Biochemist: The starting design is an 80-residue minibinder against a bacterial DUF86 domain-containing protein.

Target sequence: MTQNDYIQNLANDLDLLEKSLSWLQRSYVICQRFGNREEYSADQFDAIEALTSRYARTSDILIQKIFRSIDKVELEDQGTMLDVVNRADKRGLFESIDEIRGIRDLRNKIAHEYSKEDLERLFEDVMRFTPRIHAIAGSVFAYCSRFGITRKEKA

Starting binder sequence: MSKEEKKKLFEEAEKVSIEVHKLYLELRKQGKVDDELRALASEAGTIFALMFVMGVDNLDAETLKEKIKEFEEVLKKQKQ

A model of the two together, with the target as the first chain:
């Protein structure tokens, strides 16, 4: 594959990220209106489950797919997940490695089976971490502009 | 806000966000990043991402204009 092929693959992955972010943001805004409650209705729980699922999907796209796709464009796609994260850190894509660990830890908790009480705790964490996903995604879009990839305004 | 005004605001925010990220990365290579600059770069990224996924209409335009001016002031100061 040529570098232009890698750039095209990255552009496709960024399109996927944008779509996933759009669904995550939709759920985030809906759930933001629930506030802190002792109990949630069935419809509210359905929305919370959608939020947590969309958070997990978006974090996977960002960390597992996007960071590696940028590595390929820059001809450095070897190593462990720690190496991938370290390279993303050098690109300025996030504030700290601890932030990425927190995002991944929450994603892993979402993958486990959980009770109603677990869902309430996960909801609070997802609401806290979703703004961090926004910041990282914006830095990714800004960084990738150097490859001639730009994002279109959402109408 | 008119369609033309929204387009200009989006373009200005996009340009500023890209320039803030470039500045952050350049200063980081020189070892000149503090917590304030790190937070500024993070905020610029957040605003940029939200503009793509929500559109300008779903953001507080006056707050966005104020943040753009803040970012522009930092960019101007660092070029001196």
């Amino acid at each position: 594959m040529t570098q232009n092929d890698y750039i095209q693959n990255l552009a496709n992955d960024l399109d996927l990220l944008e779509k996933s972010l759009s669904w995550l943001q939709r759920s985030y805004v809906i759930c933001q209106r629930f506030g802190n409650r002792e109990e949630y209705s069935a419809d509210q729980f359905d929305a919370i489950e959608a939020l947590t699922s969309r958070y997990a999907r978006t974090s996977d796209i960002l960390i597992q797919k996007i960071f590696r796709s940028i590595d390929k464009v820059e001809l450095e796609d070897q190593g462990t997940m720690l190496d991938v994260v370290n390279r993303a850190d050098k690109r300025g894509l996030f504030e700290s490695i601890d932030e990425i660990r927190g995002i991944r830890d929450l994603r892993n908790k979402i993958a486990h089976e959980y009770s109603k009480e677990d869902l309430e705790r996960l909801f609070e964490d997802v609401m806290r971490f979703t703004p961090r996903i926004h910041a990282i995604a914006g830095s990714v879009f800004a960084y990738c502009s150097r490859f001639g990839i730009t994002r279109k305004e959402k109408a | 806000m008119s369609k033309e005004e929204k387009k200009k605001l989006f373009e200005e925010a996009e340009k500023v966000s890209i320039e803030v990220h470039k500045l952050y990365l350049e200063l980081r290579k020189q070892g000149k990043v503090d917590d304030e600059l790190r937070a500024l770069a993070s905020e610029a990224g957040t605003i940029f991402a939200l503009m793509f996924v929500m559109g300008v209409d779903n953001l507080d335009a006056e707050t966005l204009k104020e943040k753009i001016k803040e970012f522009e002031e930092v960019l101007k100061k660092q070029k001196q």

How does the binder sit?

Structural biologist: The structures and binding effects here are all computed, not measured. On the binder's first helix, Phe10 meets the target's C-terminal tail, Ile18 lies against target Ala142 and Ser145, and His21, Leu25 and Arg28 reach the region around target Asp89 to Gly92. On its second helix, residues 48 to 54 cover target helices bearing Leu21, Gln25, His134 and Phe141.

Biochemist: What does the substitution L50Y do?

Structural biologist: It is expected to reduce affinity greatly. Binder Leu50 rests against target Gln25 and His134, whereas tyrosine keeps only His134, and neighbouring binder Ala49 loses target Ala137. The larger, rigid ring probably fits poorly between these helices. The starting design remains the current lead.

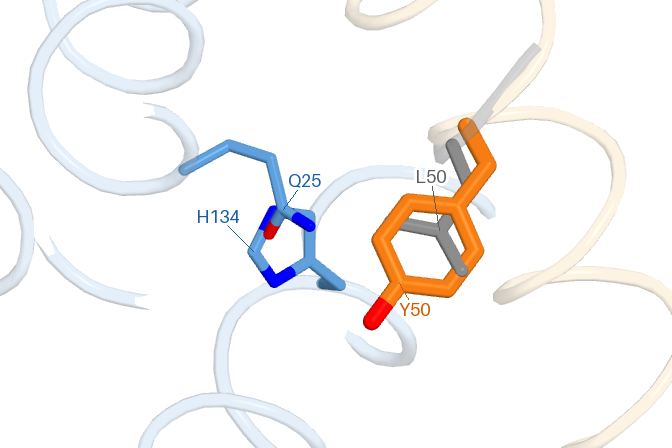
L50Y beside target Gln25 and His134, with the old side chain gray, the new one orange and target residues blue. Each close-up shows one of several predicted models, with close polar atoms joined by dashes; the discussion ignores those that don't recur across predictions.

Biochemist: What about I18S, on the first helix?

Structural biologist: A large reduction in affinity is predicted. Serine hydrogen-bonds to target Ser145 but gives up isoleucine's packing against that residue and Ala142. A small polar group apparently cannot replace the nonpolar contact, so Ile18 stays.

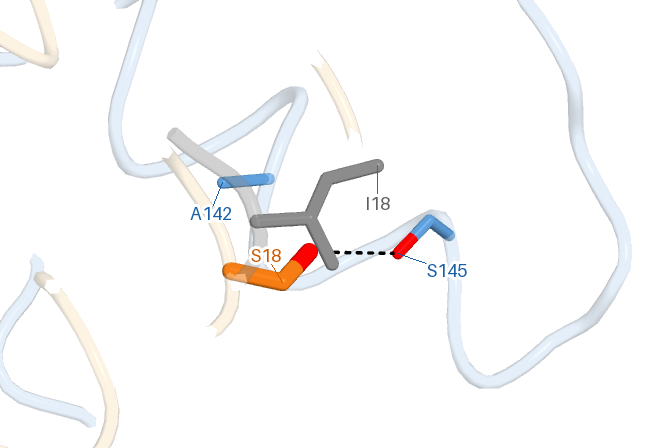
I18S with target Ala142 and Ser145.

Biochemist: And F48Y, on the second helix?

Structural biologist: This is expected to enhance affinity, and the candidate becomes the current lead. Either ring lies against target Phe141 and Ala142, while binder His21 gains contact with target Ser139. The added hydroxyl shows no hydrogen bond to the target, so the contacts don't clearly explain the gain.

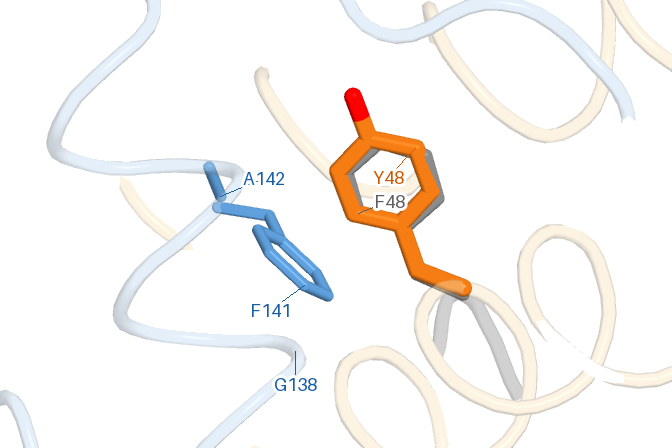
F48Y with target Gly138, Phe141 and Ala142.

Biochemist: How does G55D fare?

Structural biologist: It is expected to reduce affinity. Gly55, in a binder loop, only grazes target Lys154. Aspartate finds no lasting partner, and binder Met54 loses target Gln25. The loop may need glycine's backbone freedom, and glycine is kept.

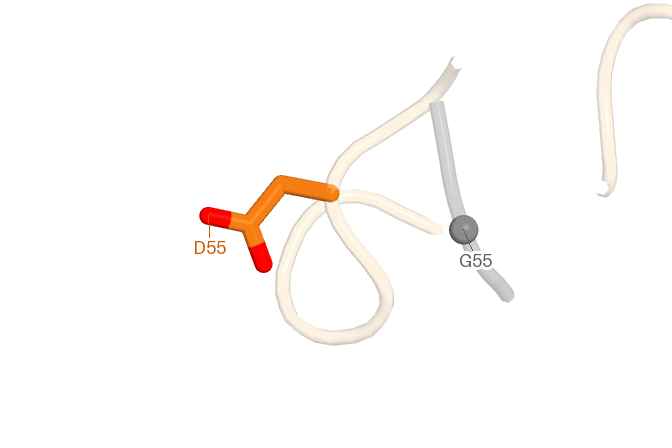
G55D, with the old binder laid onto the new pose and no target residue close enough to draw.

Biochemist: What happens with I18F?

Structural biologist: Predicted affinity falls sharply, so the candidate is set aside. In the current lead, Ile18 touches target Ala142. Phenylalanine reaches Ser145 too, but binder Ala49 loses target His134. The ring's bulk may disturb how the other helix sits.

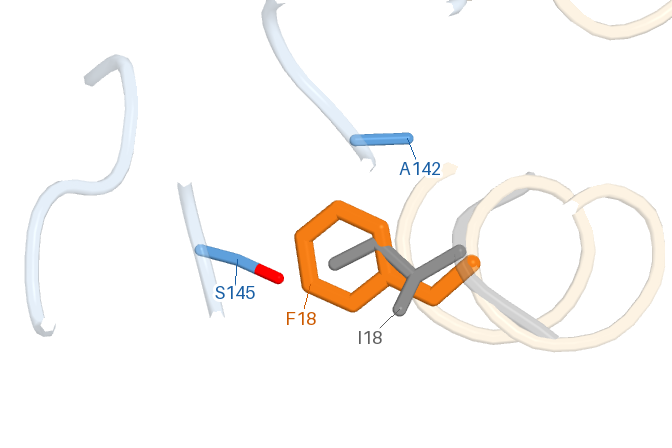
I18F with target Ala142 and Ser145.

Biochemist: And F52V, on the second helix?

Structural biologist: It is expected to enhance affinity greatly. Valine keeps phenylalanine's contacts with target Glu18, Phe141 and Arg151 and releases Lys152. Binder Phe10 now takes up target Lys152, and binder Tyr48 reaches target Arg151. The smaller side chain plausibly lets the target's tail settle against the binder. This candidate, carrying F48Y and F52V, becomes the current lead.

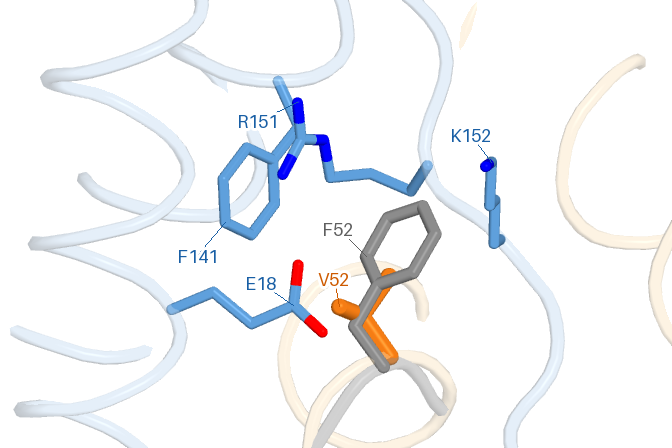
F52V with target Glu18, Phe141, Arg151 and Lys152.

Biochemist: What does A49Q do on that helix?

Structural biologist: The prediction is a large loss of affinity. Binder Ala49 sits against target His134 and Ala137. Glutamine adds target Leu21, Gly138 and Phe141 and a hydrogen bond to His134, but binder Val53 loses target Gln25. Extra contacts can reflect crowding, and this spot probably has room only for something small. Alanine stays.

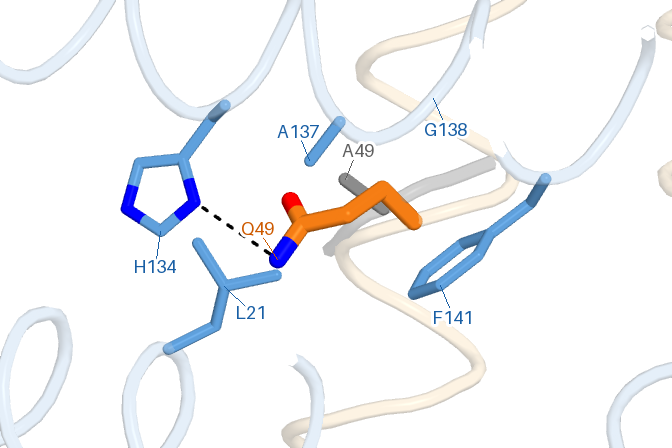
A49Q with target Leu21, His134, Ala137, Gly138 and Phe141.

Biochemist: How about V53Q, a turn further along?

Structural biologist: That is expected to reduce affinity substantially. Binder Val53 nestles against target Leu21, Ser22 and Gln25. Glutamine loses the Gln25 contact while hydrogen-bonding to target His134 and the Ser22 backbone. Those bonds may not repay the cost of taking an amide out of water, and valine is retained.

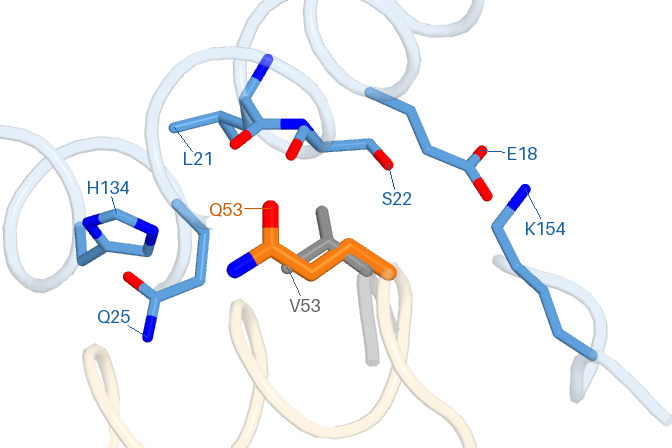
V53Q with target Glu18, Leu21, Ser22, Gln25, His134 and Lys154.

Biochemist: What comes of F10N, on the first helix?

Structural biologist: Lower affinity is predicted, so Phe10 remains. Its ring lies along target Arg151, Lys152 and Glu153, whereas asparagine holds no persistent contact. Those charged residues have hydrocarbon stretches, which likely suit a broad nonpolar face.

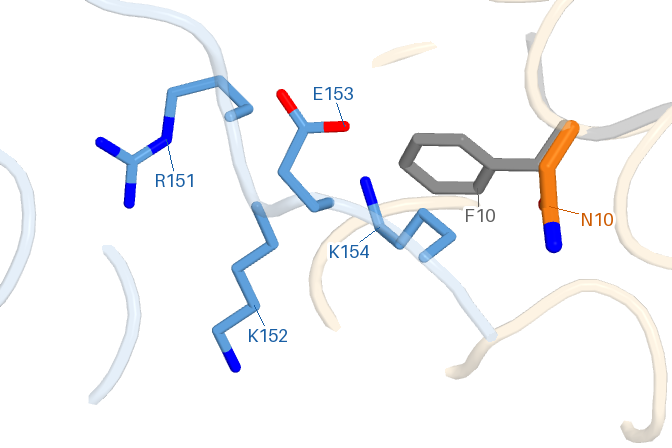
F10N with target Arg151, Lys152, Glu153 and Lys154.

Biochemist: And V53I?

Structural biologist: Affinity is expected to stay about the same. Like valine, isoleucine meets target Leu21, Ser22 and Gln25, consistent with their similar branched, nonpolar shapes. Binder Ser42 gains a hydrogen bond to target Glu95, while binder Leu50 loses target Gln25. The current lead stands.

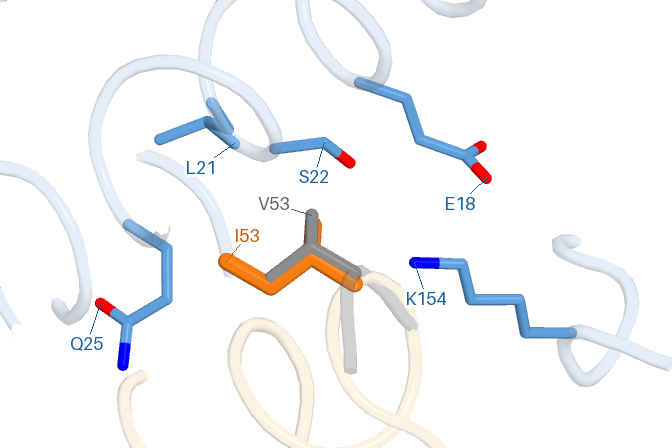
V53I with target Glu18, Leu21, Ser22, Gln25 and Lys154.

Biochemist: What is the effect of I18Y?

Structural biologist: It is expected to reduce affinity and is not kept. Isoleucine fits against target Ala142 and Ser145, but tyrosine merely brushes them and Arg146, and binder His21 loses target Ala142. Taken with serine and phenylalanine, this suggests a preference for a medium-sized aliphatic side chain.

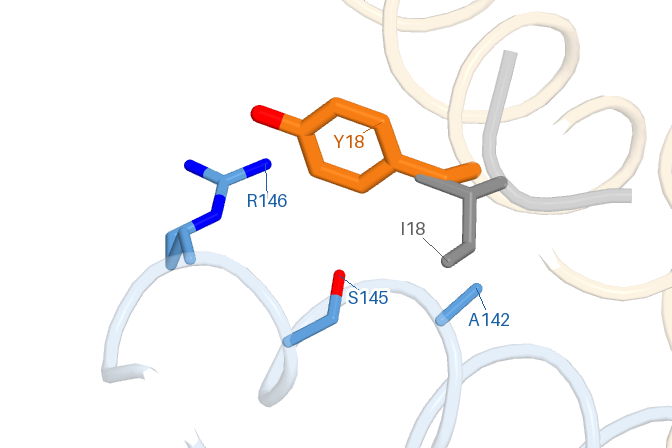
I18Y with target Ala142, Ser145 and Arg146.

Biochemist: What about K6R, early in the first helix?

Structural biologist: Little change in affinity is predicted. Binder Lys6 skims target Glu153, and arginine forms a salt bridge with it. Water competes for exposed charges, which may be why the bridge adds so little. Lysine stays.

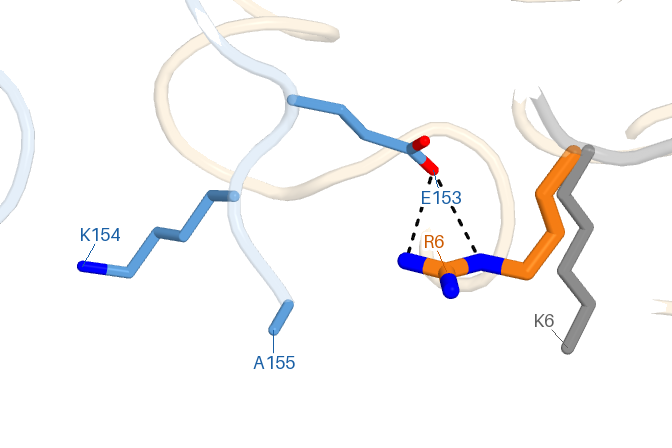
K6R with target Glu153, Lys154 and Ala155.

Biochemist: And Y24K, toward that helix's other end?

Structural biologist: It is expected to leave affinity essentially unchanged. Binder Tyr24 makes only glancing contact with target loop residues Gly92 and Phe94, while lysine hydrogen-bonds to their backbones. Restraining a flexible side chain may offset that benefit. The substitution is not carried forward.

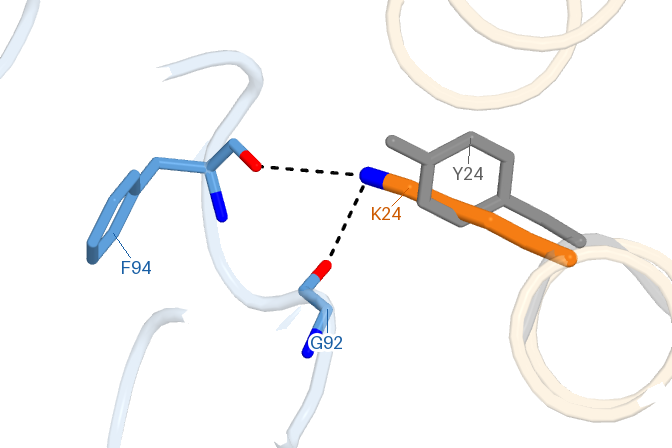
Y24K with target Gly92 and Phe94.

Biochemist: What happens on reversing the earlier substitution, with Y48F?

Structural biologist: Predicted affinity is about level with the current lead. Phenylalanine keeps target Phe141 and Arg151 but loses Ala142. Elsewhere, binder Ala49 loses its packing, while binder Thr46 and Val53 gain hydrogen bonds. With Val52 present the hydroxyl seems dispensable, though Tyr48 is retained.

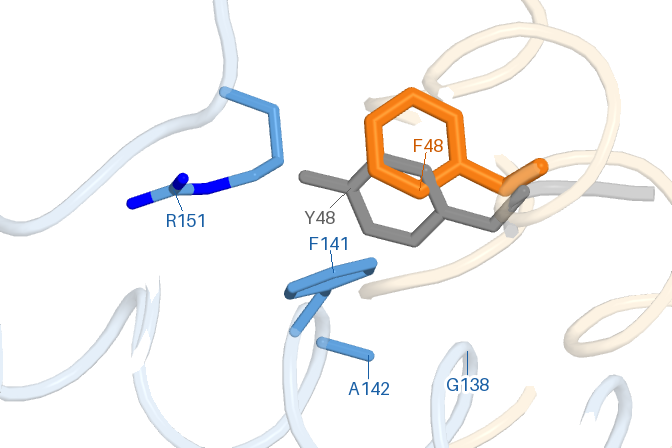
Y48F with target Gly138, Phe141, Ala142 and Arg151.

Biochemist: How does V53Y do?

Structural biologist: This candidate is expected to reduce affinity. Tyrosine keeps target Leu21 and Ser22, trades Gln25 for Glu18, His134 and Phe141, and adds hydrogen bonds. However, binder Tyr48 loses target Ala142 and Arg151, and binder Ala49 loses target His134. The ring seems to gain contacts at its neighbours' expense, so Val53 stays.

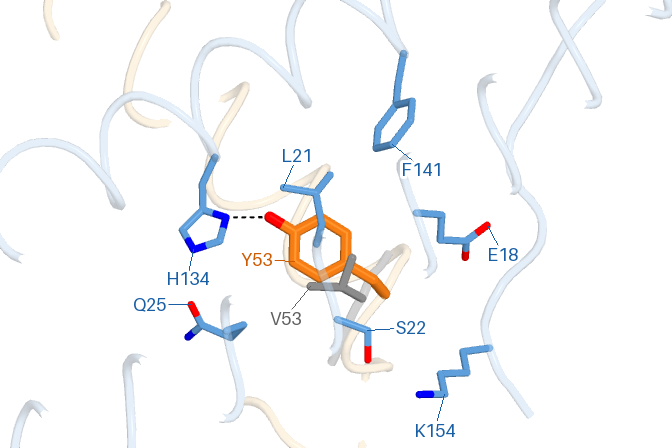
V53Y with target Glu18, Leu21, Ser22, Gln25, His134, Phe141 and Lys154.

Biochemist: And F10I?

Structural biologist: A reduction in affinity is expected. Where binder Phe10 spans target Arg151 to Glu153, isoleucine reaches only Glu153. Being nonpolar is apparently not enough without the ring's breadth, and phenylalanine is kept.

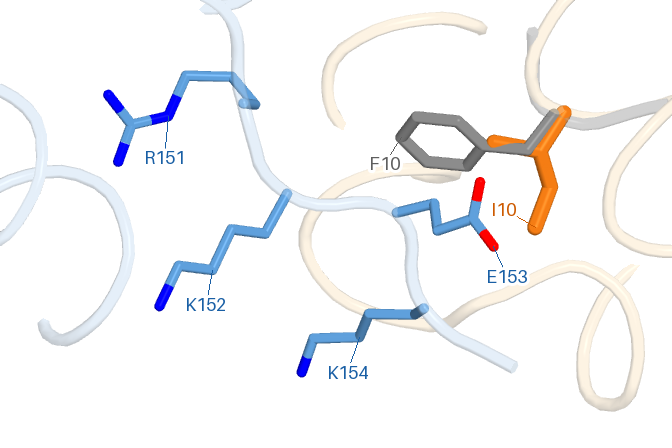
F10I with target Arg151, Lys152, Glu153 and Lys154.

Biochemist: What does V33L change?

Structural biologist: Computed affinity hardly moves. Neither side chain at this binder loop position stays in touch with the target. A backbone hydrogen bond appears between binder Val53 and target Lys154, without evident benefit. The current lead is unchanged.

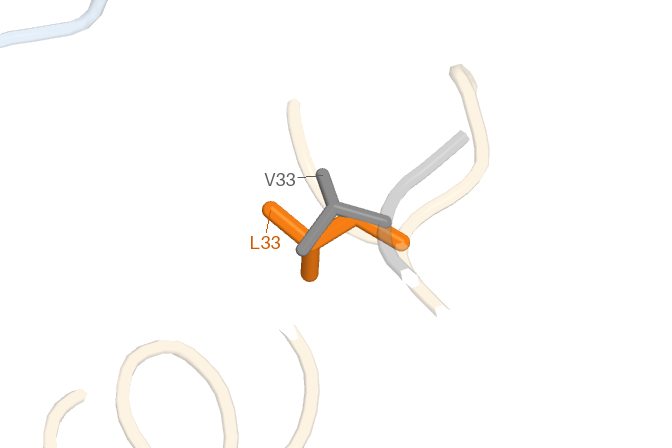
V33L, with no target residue close enough to draw.

Biochemist: What about R38K, on the second helix?

Structural biologist: It is expected to have no appreciable effect on affinity. Binder Arg38 leans on target Glu95. Lysine scarcely reaches that residue, but binder Ser42 gains a hydrogen bond to it. That bond and the preserved positive charge may compensate. Arginine remains.

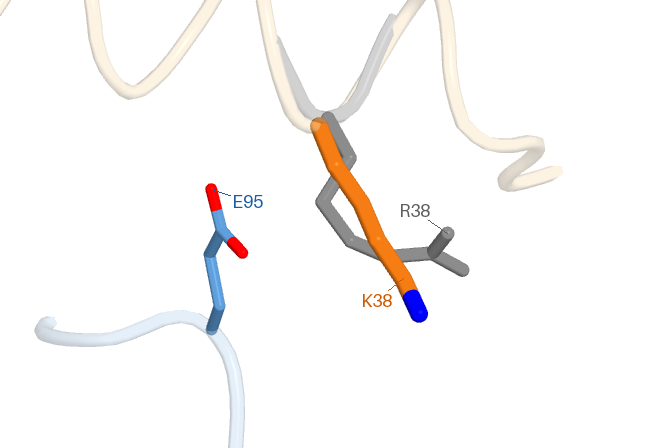
R38K with target Glu95.

Biochemist: And T46D, on the same helix?

Structural biologist: It is expected to reduce affinity, so threonine is kept. Binder Thr46 rests on target His134, whereas aspartate contacts Ala135 instead. Placing a carboxylate against that nonpolar side chain is probably costly, despite a new hydrogen bond from binder Lys6 to the backbone of target Lys154.

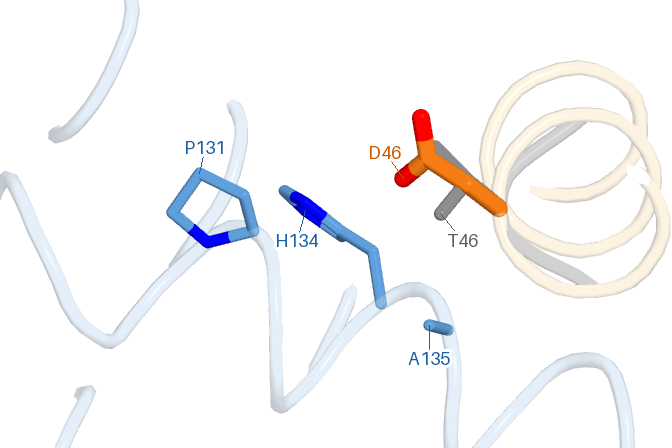
T46D with target Pro131, His134 and Ala135.

Biochemist: Which design comes out best overall?

Structural biologist: The candidate carrying F48Y and F52V. It is expected to have much higher affinity than the starting design, and its interface is predicted with confidence.

Its sequence is: MSKEEKKKLFEEAEKVSIEVHKLYLELRKQGKVDDELRALASEAGTIYALMVVMGVDNLDAETLKEKIKEFEEVLKKQKQ

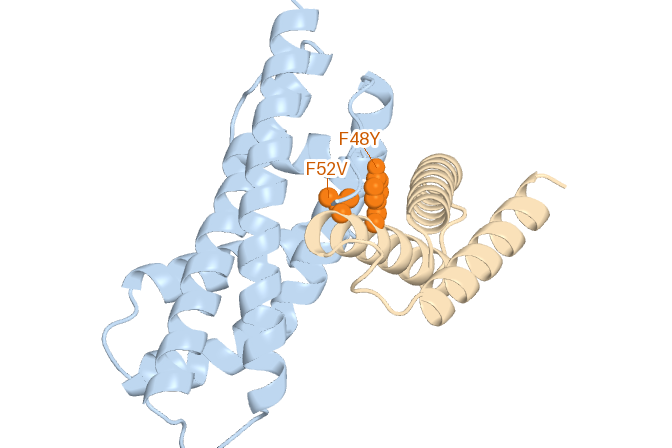
The final complex, with the target pale blue, the binder pale orange and the F48Y and F52V side chains as orange spheres.

Biochemist: So what does this target want from a binder?

Structural biologist: The predictions favor nonpolar side chains of the right size. On the binder's first helix, that means an aromatic ring at position 10 for the target's tail, and isoleucine at 18 against target Ala142 and Ser145. Binder His21, Leu25 and Arg28, the last in a salt bridge with target Asp89, also form part of the modelled interface, though no substitution tests them.

On the second helix, they favor threonine at 46, an aromatic at 48 against target Phe141, alanine at 49, leucine at 50, a compact valine at 52, and valine or isoleucine at 53, with glycine in the loop at 55. The substitutions at 6, 24, 33 and 38 make little predicted difference.

The predictions disfavor rings at 18, 50, 52 and 53, aspartate at 46 or 55, and polar replacements at 10, 18, 49 and 53, even where these add hydrogen bonds.